# Substitutions in a nanobody designed against tRNA-specific adenosine deaminase

Target, tRNA-specific adenosine deaminase from Eubacteriales: MMNKEFFMREALKEALKSYSINEVPIGCVIVKDGEIIARAHNNREQNKDPLGHAELIAIKNAAKHLGGWRLVGCDMYVTLEPCIMCSGAIMDSRIENLYIGAIDDKRGCVASYLPILKDRMIPHNVNYEYIQTISPYIIKRFFRHLRRLKKESKNKI

Starting nanobody (both chains numbered sequentially): QVQLQESGGGLVQAGGSLRLSCAASGSIDMVVRMGWYRQAPGKLRELVAAITRRGYTNYADSVKGRFTISRDNAKNTVYLQMNSLKAEDTAVYYCNAYILQGTRIDEYWGQGTQVTVSS

The two are predicted to dock like this:
């Protein structure tokens, strides 16, 4: 029996793929009937794609897998709180439950920057929960790593 | 259970200042977001200002430059400094918070505090 912790760990494995290509370490899996039907990771810089967010890629992959755009009965596990763009896609795709591995104070649109998933004027019901994970530490480590690379590049000149 | 307690409302002359406070109490793992909404008679409740745990803010256009939101994370308290008050700022001001308890992040509201700005 796979549980919420297992699925969030699978999303974290996807996040590490982004880390390895110097992208913000965000990973996502979509689950239906206890089975992962889509996985994705952040690849915006590598693909030069402003839509290269883990959530959007995972939604598109899940829709292709199901043969339809409605992700009814699907749960999303994402390692970082979705931004406004991805929150809209999550609502429109009919995802039932959203599980978040880290809070994003700057861009998060579940409970932080602009909590649109609780807005009574928007007629969608996405349930969400926070799953305590190592994702905040991975993200913090990534930005420290990026700063070191930037400092080393300057020093080589 | 989580409770939000507002204070600092009242009657003030146009051009004056007020400072609102709202403290969250109860079983709290993290206060993710705190903010202030207001509702004048016959109008929809609107966001005034909000602040995240790490200090990212947003403000309604109508209050930018006049109002300042801040928070004290150790006290789970949010403040709204309201300067250069205008008659159109008259409303009931509601504290709002998104609070983590275990795995759940739920939205909470205060009971509201009246701010009345006279000319």
């Amino acid at each position: 029996m796979m549980n919420k912790e297992f699925f969030m760990r699978e999303a974290l494995k996807e996040a590490l793929k982004s880390y390895s290509i110097n992208e913000v370490p965000i990973g996502c899996v979509i689950v239906k009937d206890g089975e992962i039907i889509a996985r994705a990771h952040n690849n915006r810089e590598q693909n030069k794609d402003p839509l290269g967010h883990a959530e959007l890629i995972a939604i598109k992959n899940a829709a292709k897998h199901l043969g339809g755009w409605r992700l009814v009965g699907c749960d999303m596990y994402v390692t970082l709180e979705p931004c406004i763009m991805c929150s809209g896609a999550i609502m429109d795709s009919r995802i039932e439950n959203l599980y978040i591995g880290a809070i994003d104070d700057k861009r998060g649109c579940v409970a932080s920057y602009l909590p649109i998933l609780k807005d009574r004027m928007i007629p969608h019901n996405v349930n969400y929960e926070y799953i305590q994970t190592i994702s905040p530490y991975i993200i913090k480590r990534f930005f420290r790593h990026l700063r070191r690379l930037k400092k080393e590049s300057k020093n080589k000149i | 259970q989580v409770q939000l307690q507002e204070s600092g409302g009242g009657l003030v002359q146009a051009g004056g200042s007020l400072r609102l406070s709202c403290a969250a109490s109860g079983s709290i793992d993290m206060v993710v977001r705190m903010g202030w909404y207001r509702q004048a008679p016959g109008k929809l409740r609107e966001l005034v200002a909000a602040i995240t745990r790490r200090g990212y803010t947003n403000y309604a256009d109508s209050v930018k430059g006049r109002f300042t939101i801040s928070r004290d994370n150790a006290k789970n308290t949010v403040y709204l400094q309201m300067n250069s008050l205008k008659a159109e700022d008259t409303a009931v001001y509601y504290c709002n918070a998104y609070i983590l308890q275990g795995t759940r992040i739920d939205e909470y509201w205060g009971q509201g505090t009246q701010v009345t700005v006279s000319s």

All structures and binding changes described here were predicted for each variant, not measured.

## Trial 1: Val32Gln, Arg54Asp

For predicted binding, glutamine in place of the binder's Val32 (CDR1) with aspartate in place of Arg54 (CDR2) was highly detrimental, leaving no reliable pose. Val32 had packed against target Ile103, Ala111 and Ser112, and Arg54 against target Asp105. Polarity in a largely hydrophobic patch, or repulsion between aspartates, may have been responsible.

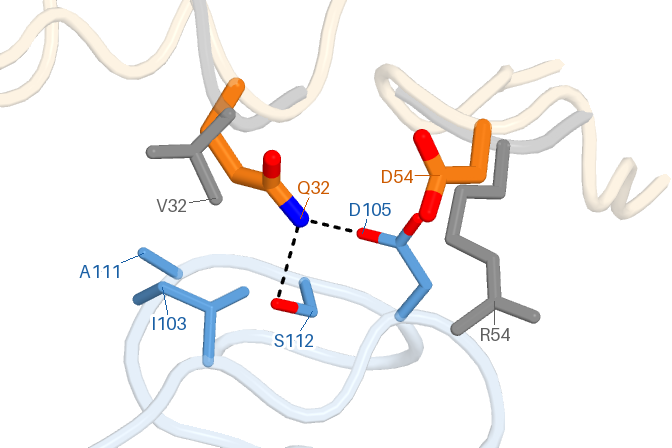
Val32Gln and Arg54Asp near target Ile103, Asp105, Ala111 and Ser112, with old side chains gray, new ones orange and target residues blue. Only one of the repeated predictions is pictured each time, with dashes for its possible hydrogen bonds; the text follows the consensus of the predictions, so the two can differ.

## Trial 2: Arg33Thr, Thr52Asn

Threonine in place of Arg33 (CDR1) and asparagine in place of Thr52 (CDR2) sent predicted binding far below the parent's, still the starting design. Arg33 had hydrogen-bonded to the target's Ser112 backbone, probably beyond threonine's reach, and Thr52 to target Asp105. The variant could not be placed reliably.

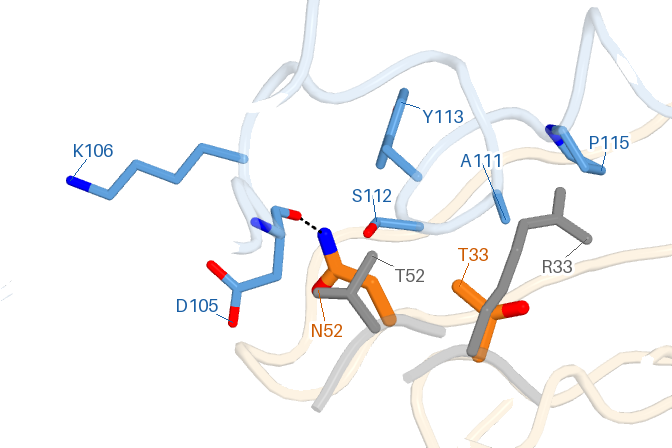
Arg33Thr and Thr52Asn near target Asp105, Ser112 and Pro115.

## Trial 3: Tyr98Met

With methionine in place of Tyr98 (CDR3), the modelled complex seemed more tightly bound, and this variant became the parent. Methionine kept tyrosine's contacts with target Ala111 and Lys118 but lost Pro115. Its flexibility may have let CDR2 settle: binder Thr52 and Tyr56 reached target Tyr113, and binder Arg54 gained a salt bridge to Asp105.

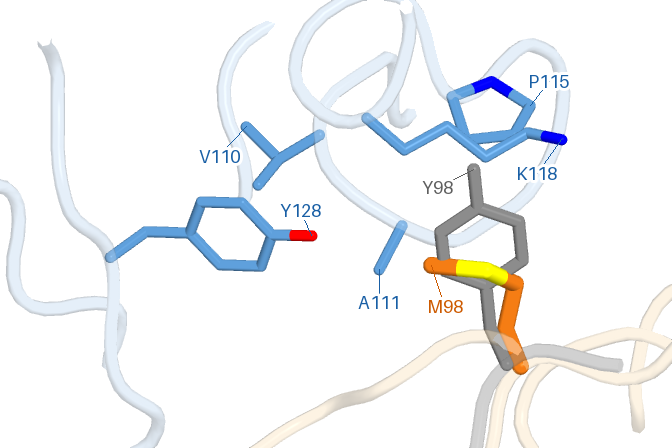
Tyr98Met near target Ala111, Pro115 and Lys118.

## Trial 4: Thr52Val, Arg54Lys, Ile105Leu

Valine in place of Thr52, lysine in place of Arg54 and leucine in place of Ile105 (CDR3) were together very harmful to predicted binding. Though conservative, they thinned the interface. Target Asp105 lost its hydrogen bonds to binder residues 52–54 and its salt bridge, while the leucine kept target Tyr130 but lost Ala111.

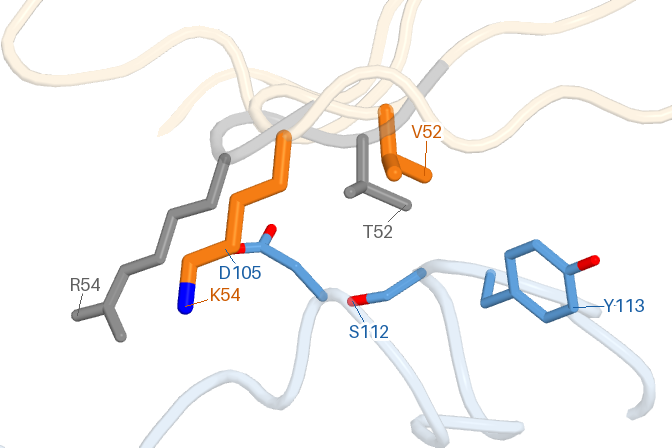
Thr52Val and Arg54Lys near target Asp105, Ser112 and Tyr113.

## Trial 5: Arg33Met, Arg53Glu

Methionine in place of Arg33 with glutamate in place of Arg53 (CDR2) made a far weaker predicted binder, without a dependable pose. Methionine could not supply arginine's hydrogen bond to target Ser112, and glutamate probably repelled target Asp105, formerly Arg53's salt-bridge partner.

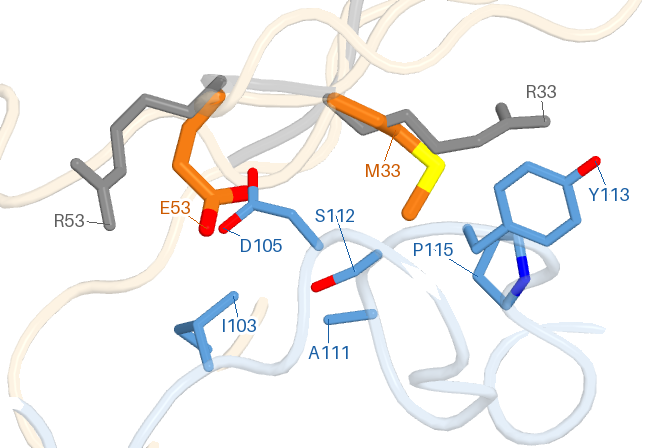
Arg33Met and Arg53Glu, laid onto the parent's pose, near target Asp105 and Ser112.

## Trial 6: Leu100Ala

The binder with alanine in place of Leu100 (CDR3) was a much weaker predicted hit than the parent. Leucine had packed against target Tyr130, and trimming it to a methyl group left no reliable pose, suggesting that hydrophobic bulk was needed here.

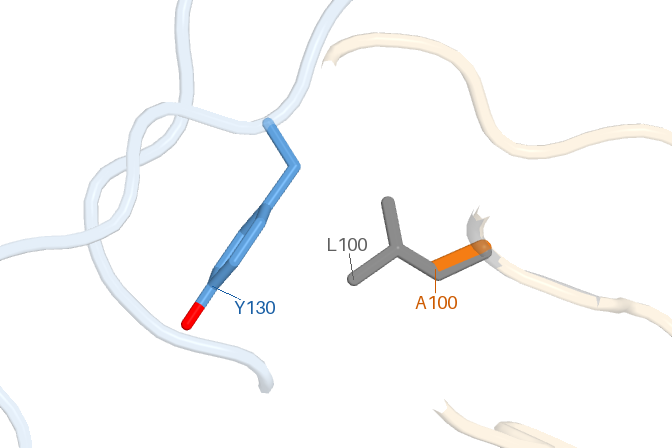
Leu100Ala, laid onto the parent's pose, near target Tyr130.

## Trial 7: Arg54Gly, Leu100Ile

Glycine in place of Arg54 with isoleucine in place of Leu100 was beneficial for predicted binding, and both were carried forward. Glycine gave up the salt bridge to target Asp105 but kept the backbone hydrogen bond. Isoleucine added target Ile103 to Tyr130, while binder Ile105 traded target Ala111 for target Ile100 and Tyr128. Better hydrophobic packing may have contributed, although neither substitution was tried alone.

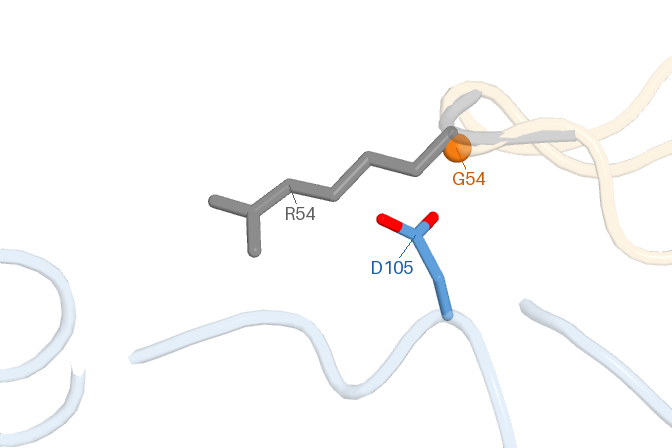
Arg54Gly near target Asp105.

## Trial 8: Asp106Asn

Asparagine in place of the binder's Asp106 (CDR3) left predicted binding essentially flat, and the parent was retained. Neither residue touched the target consistently. Small shifts elsewhere, including binder Arg33 approaching the like-charged target Lys118, had no evident net effect.

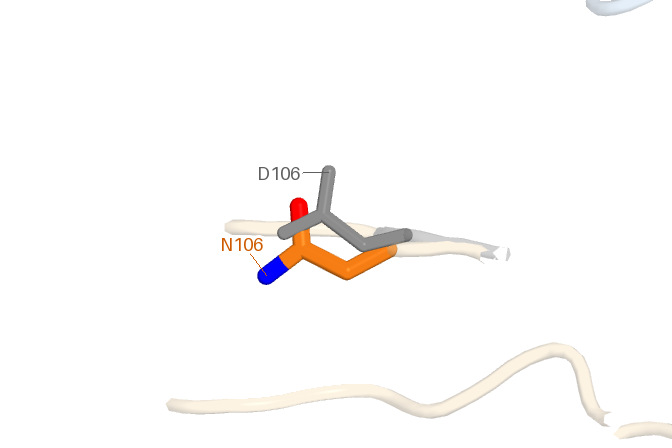
Asp106Asn, with no target residue close enough to draw.

## Trial 9: Val32Pro, Arg104Lys, Asp106Asn

With proline in place of Val32, lysine in place of Arg104 (CDR3) and asparagine in place of Asp106, the modelled complex seemed more tightly bound, and all three entered the parent. Proline kept target Ile103 and Ala111 but lost Ser112, and binder Met30 gained contact with Ile103. Binder residues 104 and 106 still made no steady contact. Proline may have stiffened CDR1 usefully, but its effect was not isolated.

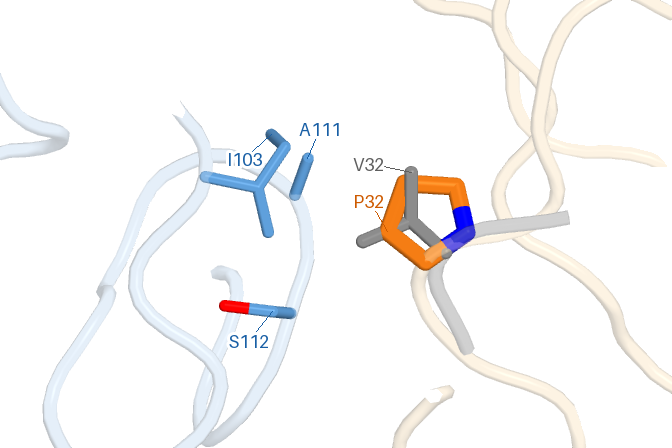
Val32Pro near target Ile103, Ala111 and Ser112.

## Trial 10: Pro32Trp, Arg33His

For predicted binding, tryptophan in place of Pro32 with histidine in place of Arg33 was very harmful. Tryptophan reached further, adding target Glu81, Val110 and Ser112, and the binder's framework gained hydrogen bonds. However, histidine left target Ser112 and Pro115 for Lys118, and binder Arg53 lost its backbone bond to Asp105. The new contacts apparently failed to compensate.

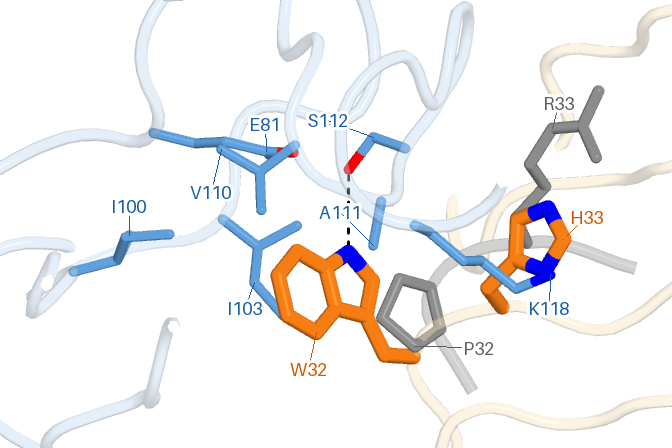
Pro32Trp and Arg33His near target Glu81, Ile103, Ser112 and Lys118.

## Trial 11: Thr52Tyr, Gly54Leu

Tyrosine in place of Thr52 with leucine in place of Gly54 made a far weaker predicted binder, with no credible pose. Threonine had fitted against target Asp105, Ser112 and Tyr113, where a ring may have been too large. Leucine brought a nonpolar group beside the same aspartate.

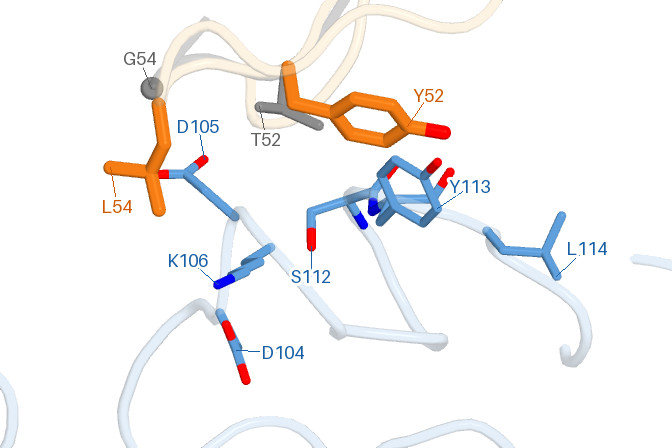
Thr52Tyr and Gly54Leu, laid onto the parent's pose, near target Asp105, Ser112 and Tyr113.

## Trial 12: Arg33Leu, Tyr56Val, Thr57Val

The binder with leucine in place of Arg33 and valines in place of Tyr56 and Thr57 (both CDR2) was a much weaker predicted hit, and could not be placed reliably. Leucine offered no side-chain donor for target Ser112, and valine probably could not span Tyr56's contacts with target Asp105, Lys106 and Tyr113. Thr57 had only grazed Tyr113.

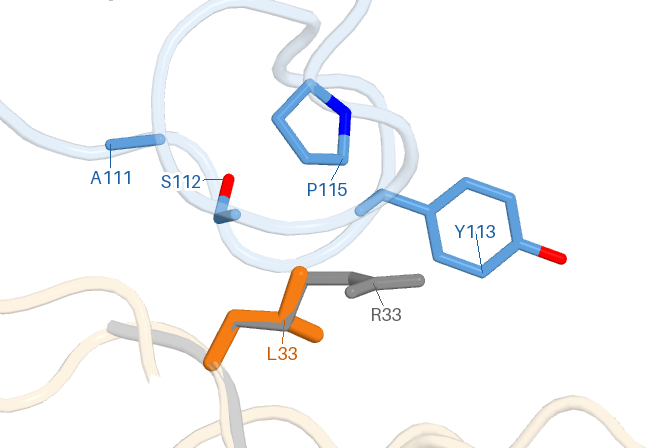
Arg33Leu, laid onto the parent's pose, near target Ser112 and Pro115.

## Trial 13: Arg33Met, Thr52Tyr, Glu107Arg

Methionine in place of Arg33, tyrosine in place of Thr52 and arginine in place of Glu107 (CDR3) were highly detrimental to predicted binding, leaving no dependable pose. The first two had already appeared in unfavorable combinations. The third replaced a salt-bridge partner of target Lys118 with a potentially repulsive charge.

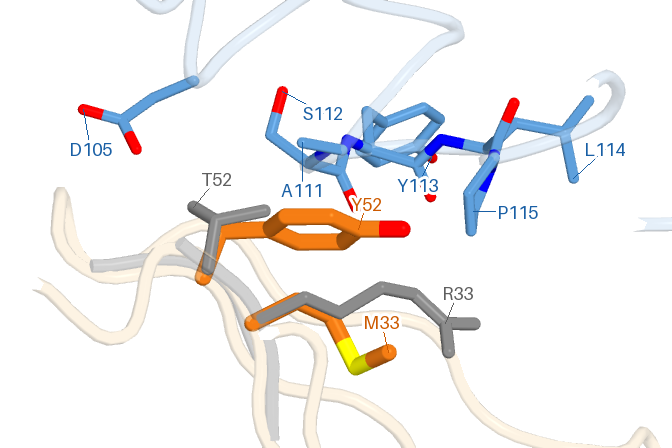
Thr52Tyr and Arg33Met, laid onto the parent's pose, near target Asp105, Ser112 and Tyr113.

## Trial 14: Ile105Met

Methionine in place of the binder's Ile105 brought predicted binding down relative to the parent. It kept target Tyr128, Glu129 and Tyr130 but lost target Ile100 and Ala111, suggesting that an unbranched chain filled this site less well.

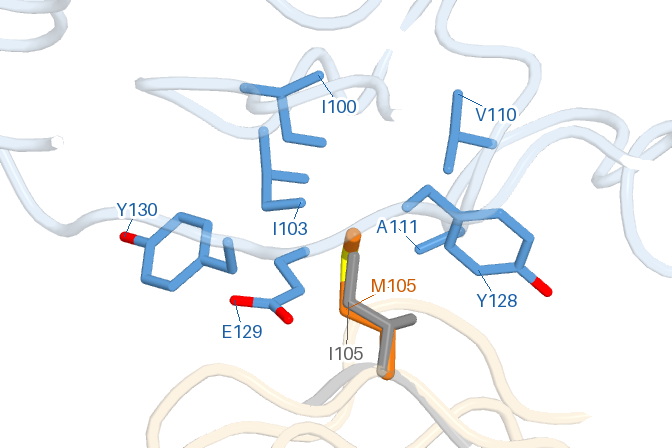
Ile105Met near target Ile100, Ala111, Tyr128 and Tyr130.

## Trial 15: Ile105Leu

With leucine in place of the binder's Ile105, the modelled complex seemed more loosely bound. Leucine kept target Ala111 and Tyr128 but lost target Ile100, Glu129 and Tyr130. Because the two residues are isomers, the site appeared to select for shape, favoring a branch next to the backbone.

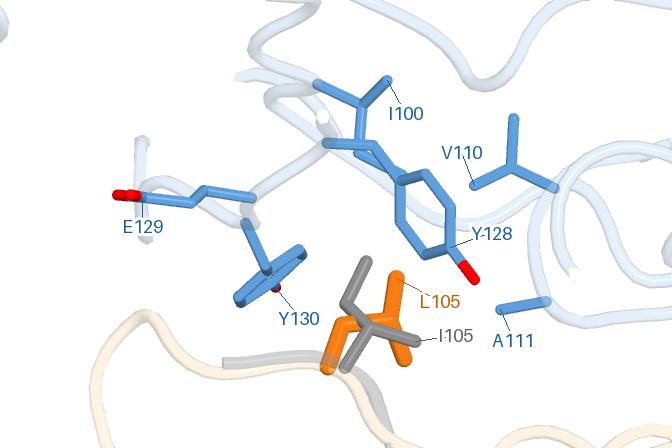
Ile105Leu near target Ile100, Ala111, Tyr128 and Tyr130.

## Trial 16: Gly54Ser

For predicted binding, serine in place of Gly54 was inconsequential, and glycine was retained. Serine preserved the backbone hydrogen bond to target Asp105 and added another through its hydroxyl, which may merely have replaced bonding to water.

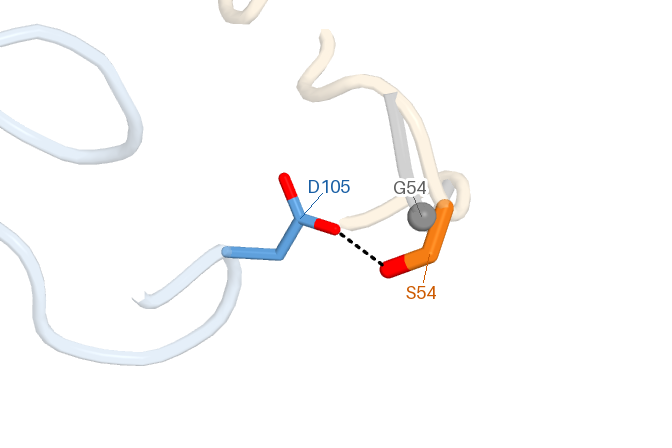
Gly54Ser near target Asp105.

## Trial 17: Thr57Lys

Lysine in place of Thr57 gave a predicted binder about as effective as the parent, and was not carried forward. Both residues only brushed target Tyr113, so the added length and charge probably lay outside the interface.

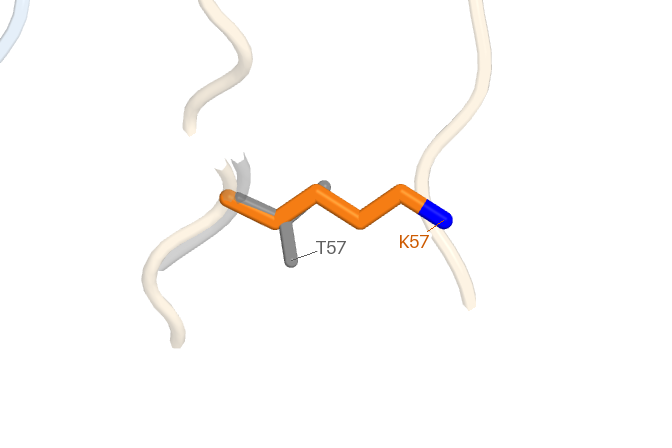
Thr57Lys, with no target residue close enough to draw.

## Trial 18: Thr52Gly, Ile105Met

The binder with glycine in place of Thr52 and methionine in place of Ile105 was a far weaker predicted hit, lacking a reliable pose. Methionine alone had cost less, so removing threonine's packing against target Asp105, Ser112 and Tyr113 probably deepened the loss.

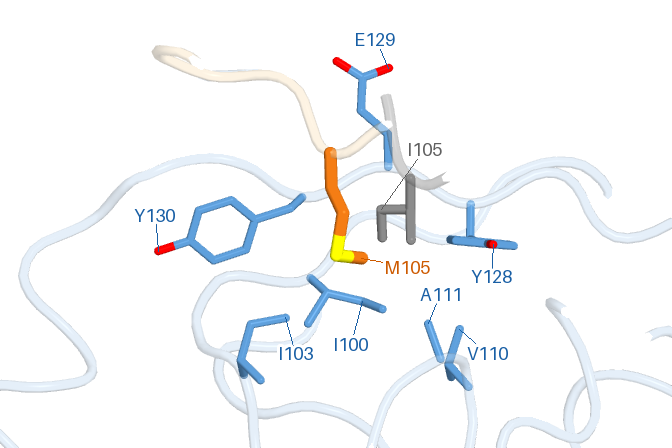
Ile105Met near target Ile100, Ala111, Tyr128 and Tyr130.

## The resulting design and the target's preferences

The best design came from trial 9: QVQLQESGGGLVQAGGSLRLSCAASGSIDMVPRMGWYRQAPGKLRELVAAITRGGYTNYADSVKGRFTISRDNAKNTVYLQMNSLKAEDTAVYYCNAMIIQGTKINEYWGQGTQVTVSS

It carried Pro32, Gly54, Met98, Ile100, Lys104 and Asn106, had a confidently modelled interface, and was predicted to bind far better than the starting nanobody.

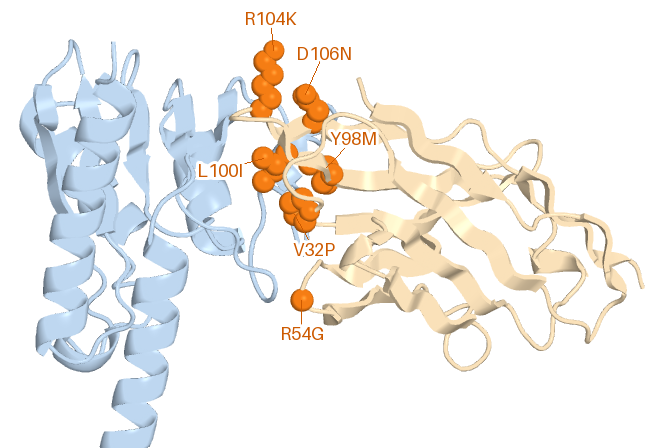
The whole final complex, with the target pale blue, the binder pale orange and side chains differing from the start as orange spheres.

The predictions favored well-fitted hydrophobic side chains in CDR3: methionine at binder position 98 against target Ala111, Pro115 and Lys118, a bulky aliphatic residue at 100 against target Ile103 and Tyr130, and isoleucine at 105 against target Ile100, Ala111 and Tyr128–Tyr130. Binder Thr103 hydrogen-bonded to target Glu129 and the Tyr130 backbone, and binder Glu107 paired with target Lys118.

In CDR1, they favored a compact nonpolar residue at 32 and arginine at 33, bonded to the target's Ser112 backbone. In CDR2, they favored Thr52, Tyr56 and backbone hydrogen bonds from 53 and 54 to target Asp105, with glycine or serine sufficient at 54. Binder positions 57 and 106 tolerated the substitutions tried.

The clearest changes to avoid were alanine at binder position 100 and leucine or methionine at 105. Replacing Arg33 or Thr52, or placing acidic residues beside target Asp105, always accompanied large predicted losses, although these were tried only in combinations.